# Side chains at the interface of a minibinder and a TfoX/Sxy protein

The starting design was a 69-residue minibinder, set against a TfoX/Sxy family protein from Nitrososphaerota, possibly a single domain of it. Nothing was measured in a laboratory: every structure and outcome was a computed prediction.

Target sequence: MKFQKANAEMVSFFDAIAPAAGAGIEKRKMFGYPCRFVNGNLFMGLYNNNMILRLPENDRADFVKLGGKPFEPMPGRIMKEYVLVPKEMIRSRGLKAWIGRSLSYASALPPKQKKAKKKK

Starting binder: SRLTFIIYPDGEVKSPDGEEIEFVAGAYDPERDVYLAWVKLADGRTFLATIPSSVDIENEPYTAEGEEI

The binder presented mainly its third and fourth strands. Its Phe23 lay against the target's Phe3 and Phe31, while its Ala25, Ala27 and Trp38 shared a patch formed by the target's Pro73, Met74, Arg77 and Met79. Binder Tyr28 rested on target Met30 and Leu42, and a binder loop carrying Glu58 met target Arg28 and Lys29.

Each variant was built on the best design so far, called the template, and compared with it. Substitutions always refer to the binder.

## The binder's loops

E58M was predicted to impair binding, and the template was kept. Methionine lay against the target's Arg28 and Lys29 just as glutamate had, so the contacts alone did not explain the result. A plausible inference is that these basic residues favor a negative charge nearby.

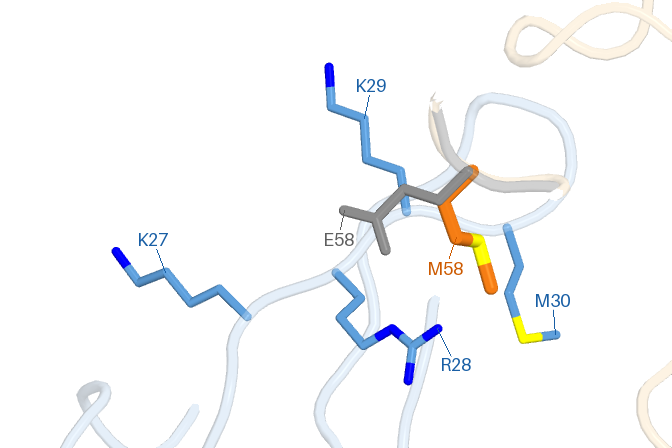
E58M beside target Lys27, Arg28, Lys29 and Met30, with the old side chain gray, the new one orange and target residues blue, as in all close-ups. The close-ups each come from a single predicted structure, whose polar contacts are dashed; some don't hold up in repeat predictions, and the text doesn't count them.

D10G/N59R left predicted binding about the same and was not adopted. Both loop positions were peripheral: residue 10 only grazed target Phe31 and Gly32 in either form, and Arg59 found no lasting partner where asparagine had brushed target Lys117. Binder Glu58 gained contact with target Met30 and Phe31, while binder Pro9 lost its backbone hydrogen bond to target Gly32.

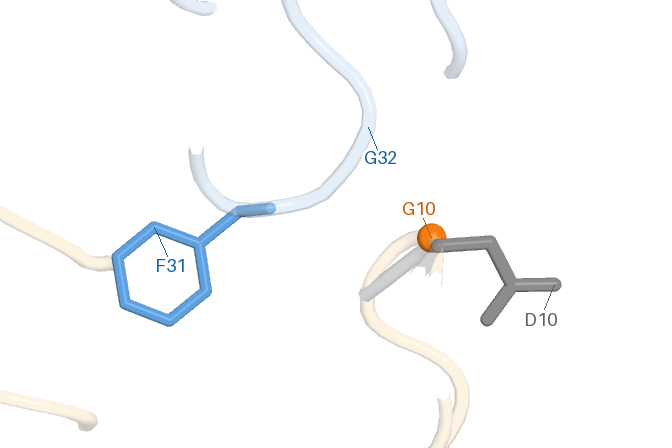
D10G with target Phe31 and Gly32.

## Along the third strand

G26P/Y28W was predicted to impair binding and was set aside. Proline pressed against the target's Phe3, Phe31 and Tyr47, which glycine had scarcely reached. Tryptophan kept the target's Met30 and Leu42 and added Phe37, but lost tyrosine's hydrogen bonds to target Tyr82 and Lys112. Those losses, or proline's poor fit to a strand, could have been responsible; the two substitutions could not be separated.

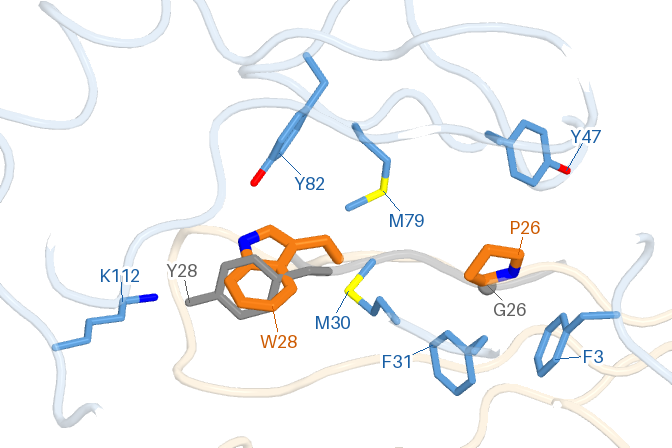
G26P/Y28W with target Phe3, Met30, Phe31, Tyr47, Tyr82 and Lys112.

Y28E was predicted to improve binding and became the template. Glutamate still lay against target Met30 and Leu42. It hydrogen-bonded to target Tyr82 through its side chain, where tyrosine had used its backbone, and the bond to target Lys112 disappeared. The ring was evidently dispensable, and a carboxylate may have better suited this lysine-rich target.

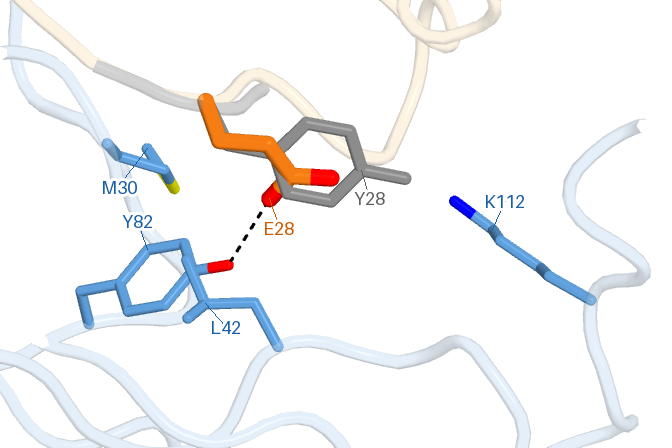
Y28E with target Met30, Leu42, Tyr82 and Lys112.

A25I, made on this new template, was predicted to impair binding severely and was dropped. Alanine had sat against the target's Pro73 and Met74; isoleucine kept Pro73 but exchanged Met74 for Tyr47. Nearby, binder Phe23 came away from target Phe3 and Phe31, and binder Val24 from target Met74. The larger, branched side chain probably wedged this stretch of strand off the surface.

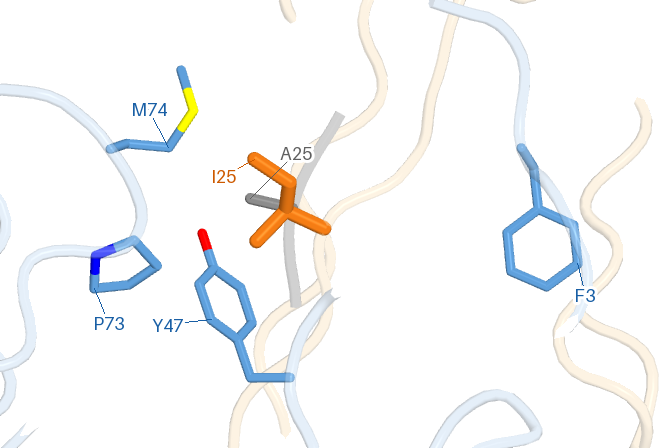
A25I with target Phe3, Tyr47, Pro73 and Met74.

For G26V/E58Q, the prediction was impaired binding, so the template stood. Valine retained the backbone hydrogen bond that glycine now made to target Tyr47, and added packing against that residue, Phe3 and Phe31. Glutamine hydrogen-bonded to the backbone of target Lys29 but gave up the salt bridge that Glu58 formed with target Arg28 in this template. Either substitution could have carried the cost.

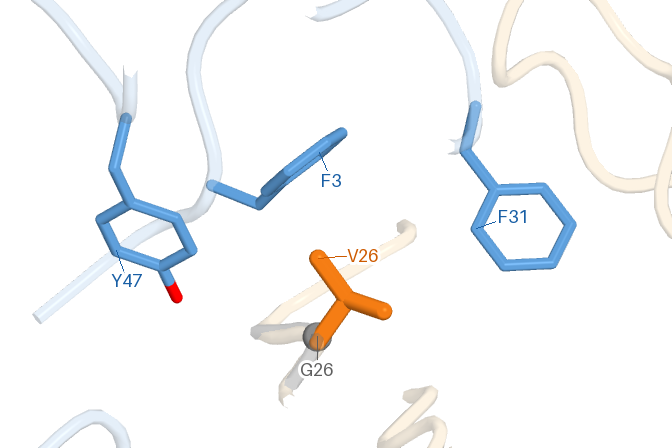
G26V with target Phe3, Phe31 and Tyr47.

G26I was predicted to impair binding greatly and was discarded. Isoleucine preserved the backbone bond to target Tyr47 and reached target Phe3 and Phe31. However, binder Glu28 left target Met30 and Leu42, and binder Pro9 lost its bond to target Gly32. Isoleucine branches at the beta carbon, right beside the backbone, and bulk there may have displaced neighboring contacts.

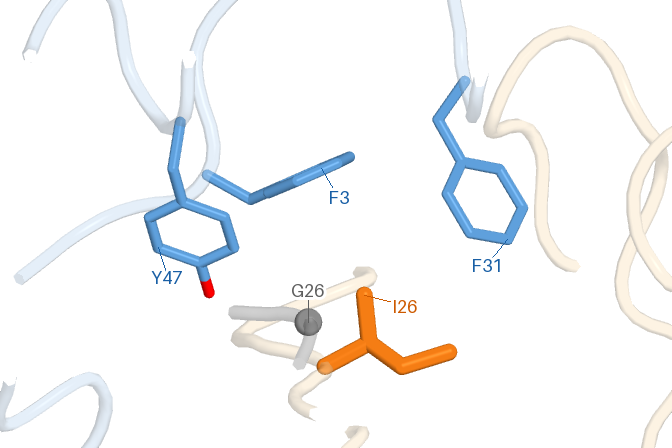
G26I with target Phe3, Phe31 and Tyr47.

F23V was also predicted to impair binding, leaving the template in place. Phenylalanine had spanned target Phe3 and Phe31, whereas valine reached only Phe31 and made a backbone hydrogen bond to target Tyr47. The binder shifted on the target, and its Val24 and Ala25 lost target Met74. Valine was perhaps too short to hold the original arrangement.

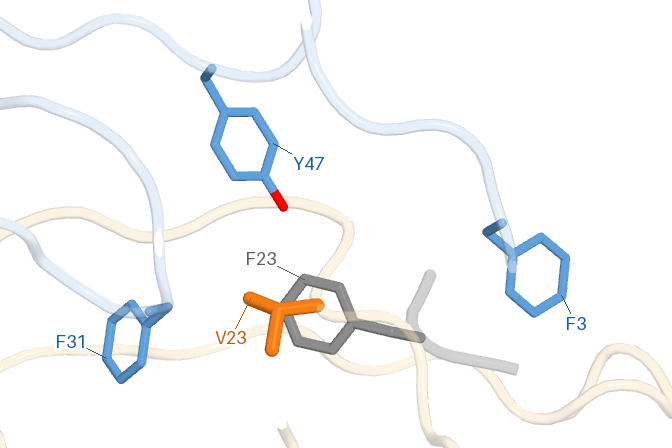
F23V with target Phe3, Phe31 and Tyr47.

With F23L, predicted binding was essentially unchanged, and Phe23 stayed. Leucine touched both target Phe3 and Phe31, although some bonds elsewhere lapsed, including that from binder Gly26 to target Tyr47. Together with the valine result, this suggested that hydrophobic reach mattered more here than an aromatic ring.

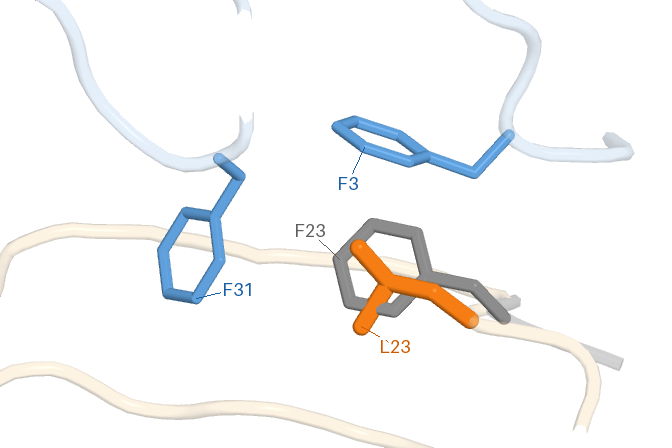
F23L with target Phe3 and Phe31.

A27M was predicted to impair binding and was not kept. Alanine had touched the target's Phe71 and Met79, and methionine extended further to Met30, Ile52 and Tyr82. Next door, binder Glu28 lost its contact with target Leu42 and its hydrogen bond to target Tyr82. The added packing seemed to come at that neighbor's expense.

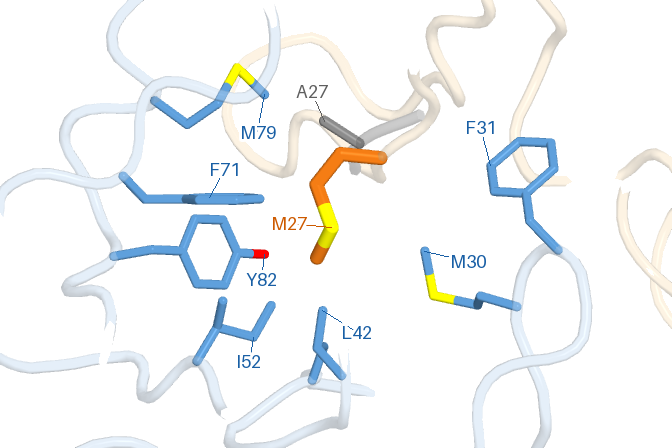
A27M with target Met30, Ile52, Phe71, Met79 and Tyr82.

## Around the sheet and its rim

D33N, on the fourth strand, made no appreciable difference to predicted binding and was not carried forward. Aspartate's salt bridge with target Lys112 became a hydrogen bond from asparagine. A neutral polar partner apparently served that lysine about as well.

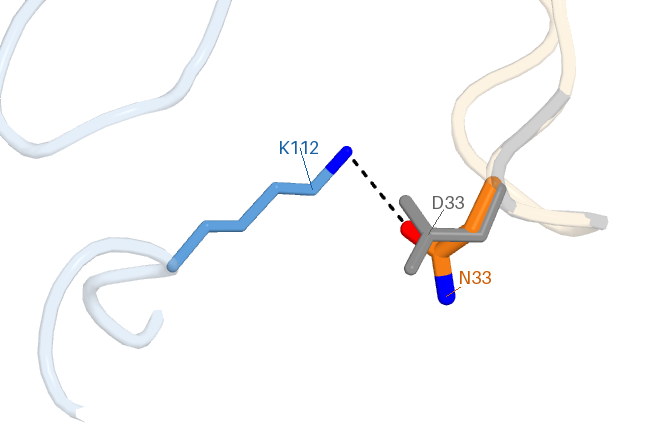
D33N with target Lys112.

I7V, on the first strand, was likewise neutral for predicted binding, and the template kept isoleucine. Both side chains rested on target Phe31, so the extra carbon of isoleucine seemed to contribute little.

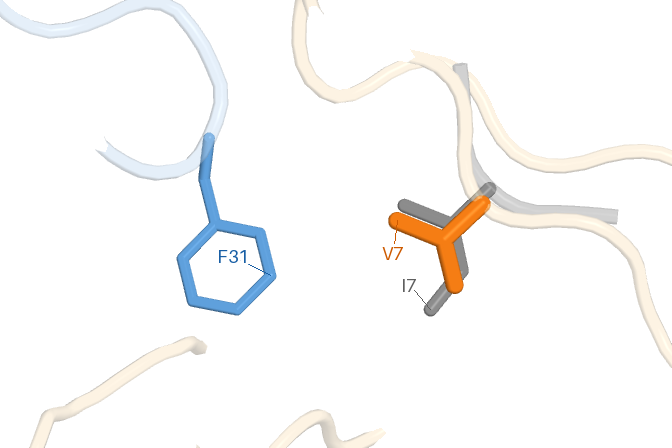
I7V with target Phe31.

A27L/E28A, back on the third strand, was predicted to impair binding and was rejected. Leucine added target Tyr82 to the existing contacts with Phe71 and Met79. Alanine at 28 lost target Met30 and Leu42, and bonded to Tyr82 only through its backbone. Crowding at 27 and removal of the glutamate were both plausible causes, and neither was isolated here.

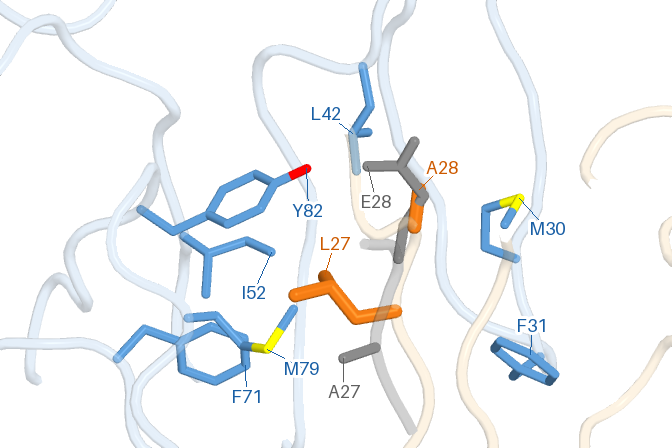
A27L/E28A with target Met30, Leu42, Phe71, Met79 and Tyr82.

E58W was predicted to impair binding, so glutamate remained in the loop. Tryptophan lay against target Arg28 but could not form the salt bridge, and it lost contact with target Lys29. The hydrogen bond from binder Tyr35 to target Arg28 also vanished. As with methionine, a nonpolar side chain appeared a poor replacement for the charge.

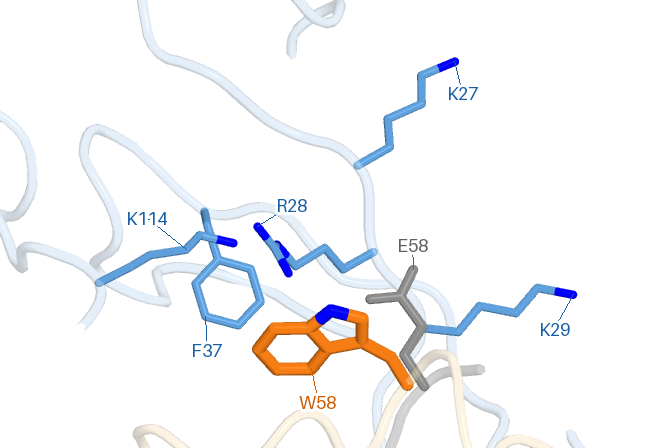
E58W with target Lys27, Arg28, Lys29, Phe37 and Lys114.

## The aromatic patch and its neighbors

E12R/F23M was predicted to improve binding, and both substitutions entered the template. Position 12, on the second strand, had no persistent target contact before or after. Methionine at 23 kept target Phe3 and Phe31, while binder Ile51 gained target Phe31 and binder Ile57 gained target Met30, which binder Glu28 no longer touched. A flexible methionine may have let the surfaces settle together, but the charge reversal at 12 could also have contributed.

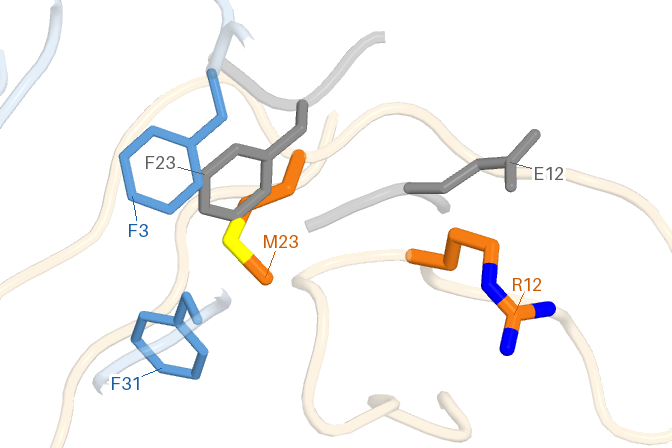
E12R/F23M with target Phe3 and Phe31.

M23I/W38A was predicted to impair binding sharply and was abandoned. Isoleucine held target Phe31 but lost Phe3, as valine had. On the fourth strand, removing tryptophan gave up target Pro73, Met74 and Arg77, and the alanine met target Phe3 instead as the binder moved. Binder Ala25 also left target Pro73 and Met74. The loss of a broad anchoring ring was a plausible cause, though the isoleucine's share was unknown.

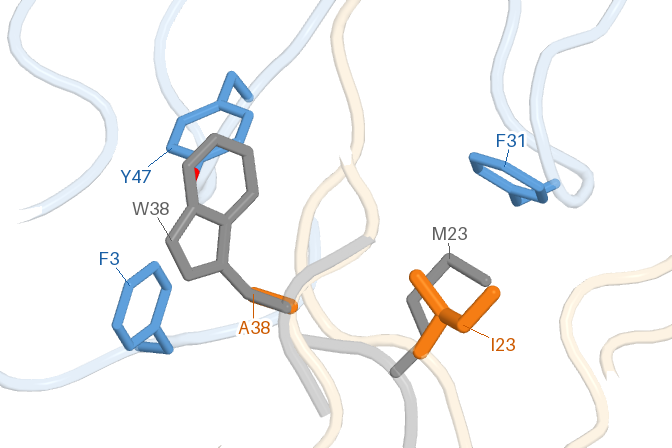
M23I/W38A with target Phe3, Phe31 and Tyr47, the old binder laid onto the new pose.

E58Y was predicted to impair binding and did not replace the template. Tyrosine spread across the target's Arg28, Lys29, Met30 and Phe37, but forfeited glutamate's salt bridge to Arg28 and its hydrogen bond to the Lys29 backbone. Binder Ile51 and Ile57 also lost their newly gained contacts. Broader packing apparently could not make up for the missing carboxylate.

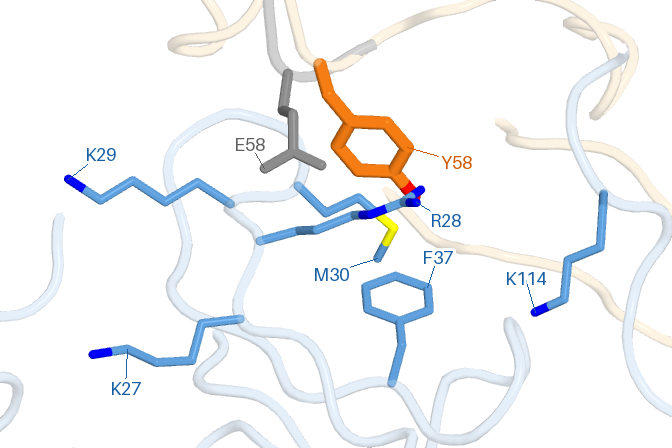
E58Y with target Arg28, Lys29, Met30 and Phe37.

G26F was predicted to improve binding and became the template. Phenylalanine preserved the backbone hydrogen bond to target Tyr47 and nestled among the target's Phe3, Met30, Phe31, Tyr33 and Tyr47. Binder Pro9 gained a backbone bond to target Phe31, although binder Met23 left target Phe3 and binder Glu28 lost a salt bridge to target Lys112. Unlike proline, valine or isoleucine, phenylalanine carries its bulk away from the backbone, which probably let it fill this aromatic pocket without crowding the strand. Those earlier residues had, however, been tried on different templates.

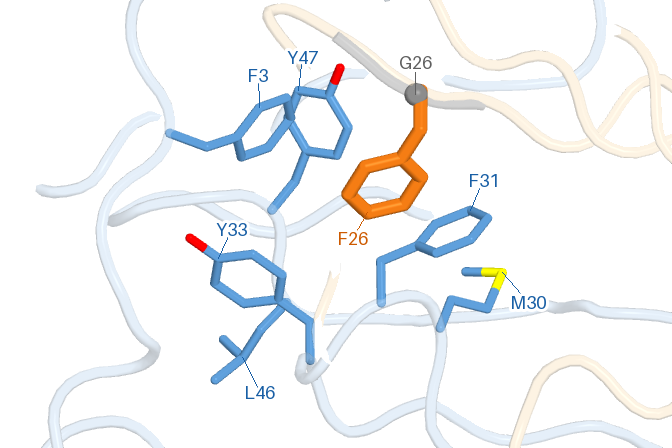
G26F with target Phe3, Met30, Phe31, Tyr33 and Tyr47.

## The interface as a whole

The best design carried E12R/F23M/G26F/Y28E. It was predicted to bind far better than the starting design, and its interface was modelled with confidence.

Final binder: SRLTFIIYPDGRVKSPDGEEIEMVAFAEDPERDVYLAWVKLADGRTFLATIPSSVDIENEPYTAEGEEI

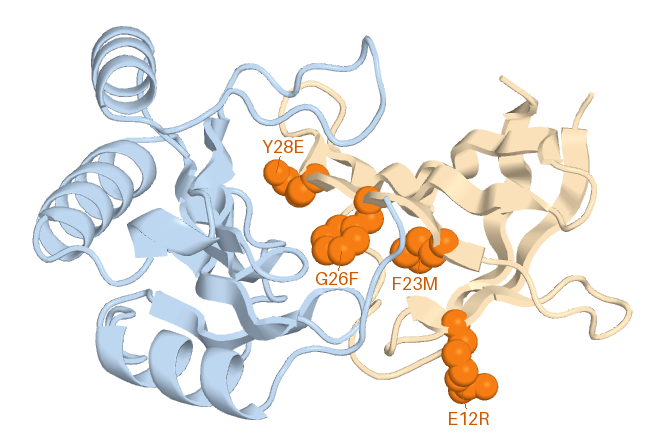
The whole final complex, with the target pale blue, the binder pale orange and side chains that differ from the start as orange spheres.

The predictions favored a binder whose third strand lay close to the target, with phenylalanine at 26 reaching into the cluster around target Phe31 and Tyr47. At 23 they favored a hydrophobic side chain with reach: phenylalanine and leucine were comparable, and methionine was favored in combination with Arg12. Alanine suited binder positions 25 and 27, facing the target's Phe71, Pro73, Met74 and Met79. Binder Trp38 covered part of the same patch and appeared worth keeping, although it was never changed alone.

Among polar contacts, the predictions favored glutamate at 28, bonded to target Tyr82, and glutamate at 58, beside target Arg28 and Lys29. Binder position 33 tolerated asparagine, and position 7 tolerated valine.

They disfavored larger side chains at 25 and 27, beta-branched residues at 23 and 26, and uncharged replacements at 58, though some of that evidence came from paired substitutions. Added packing was predicted to serve this target best where it left the neighboring strand contacts and the acidic side chains largely in place.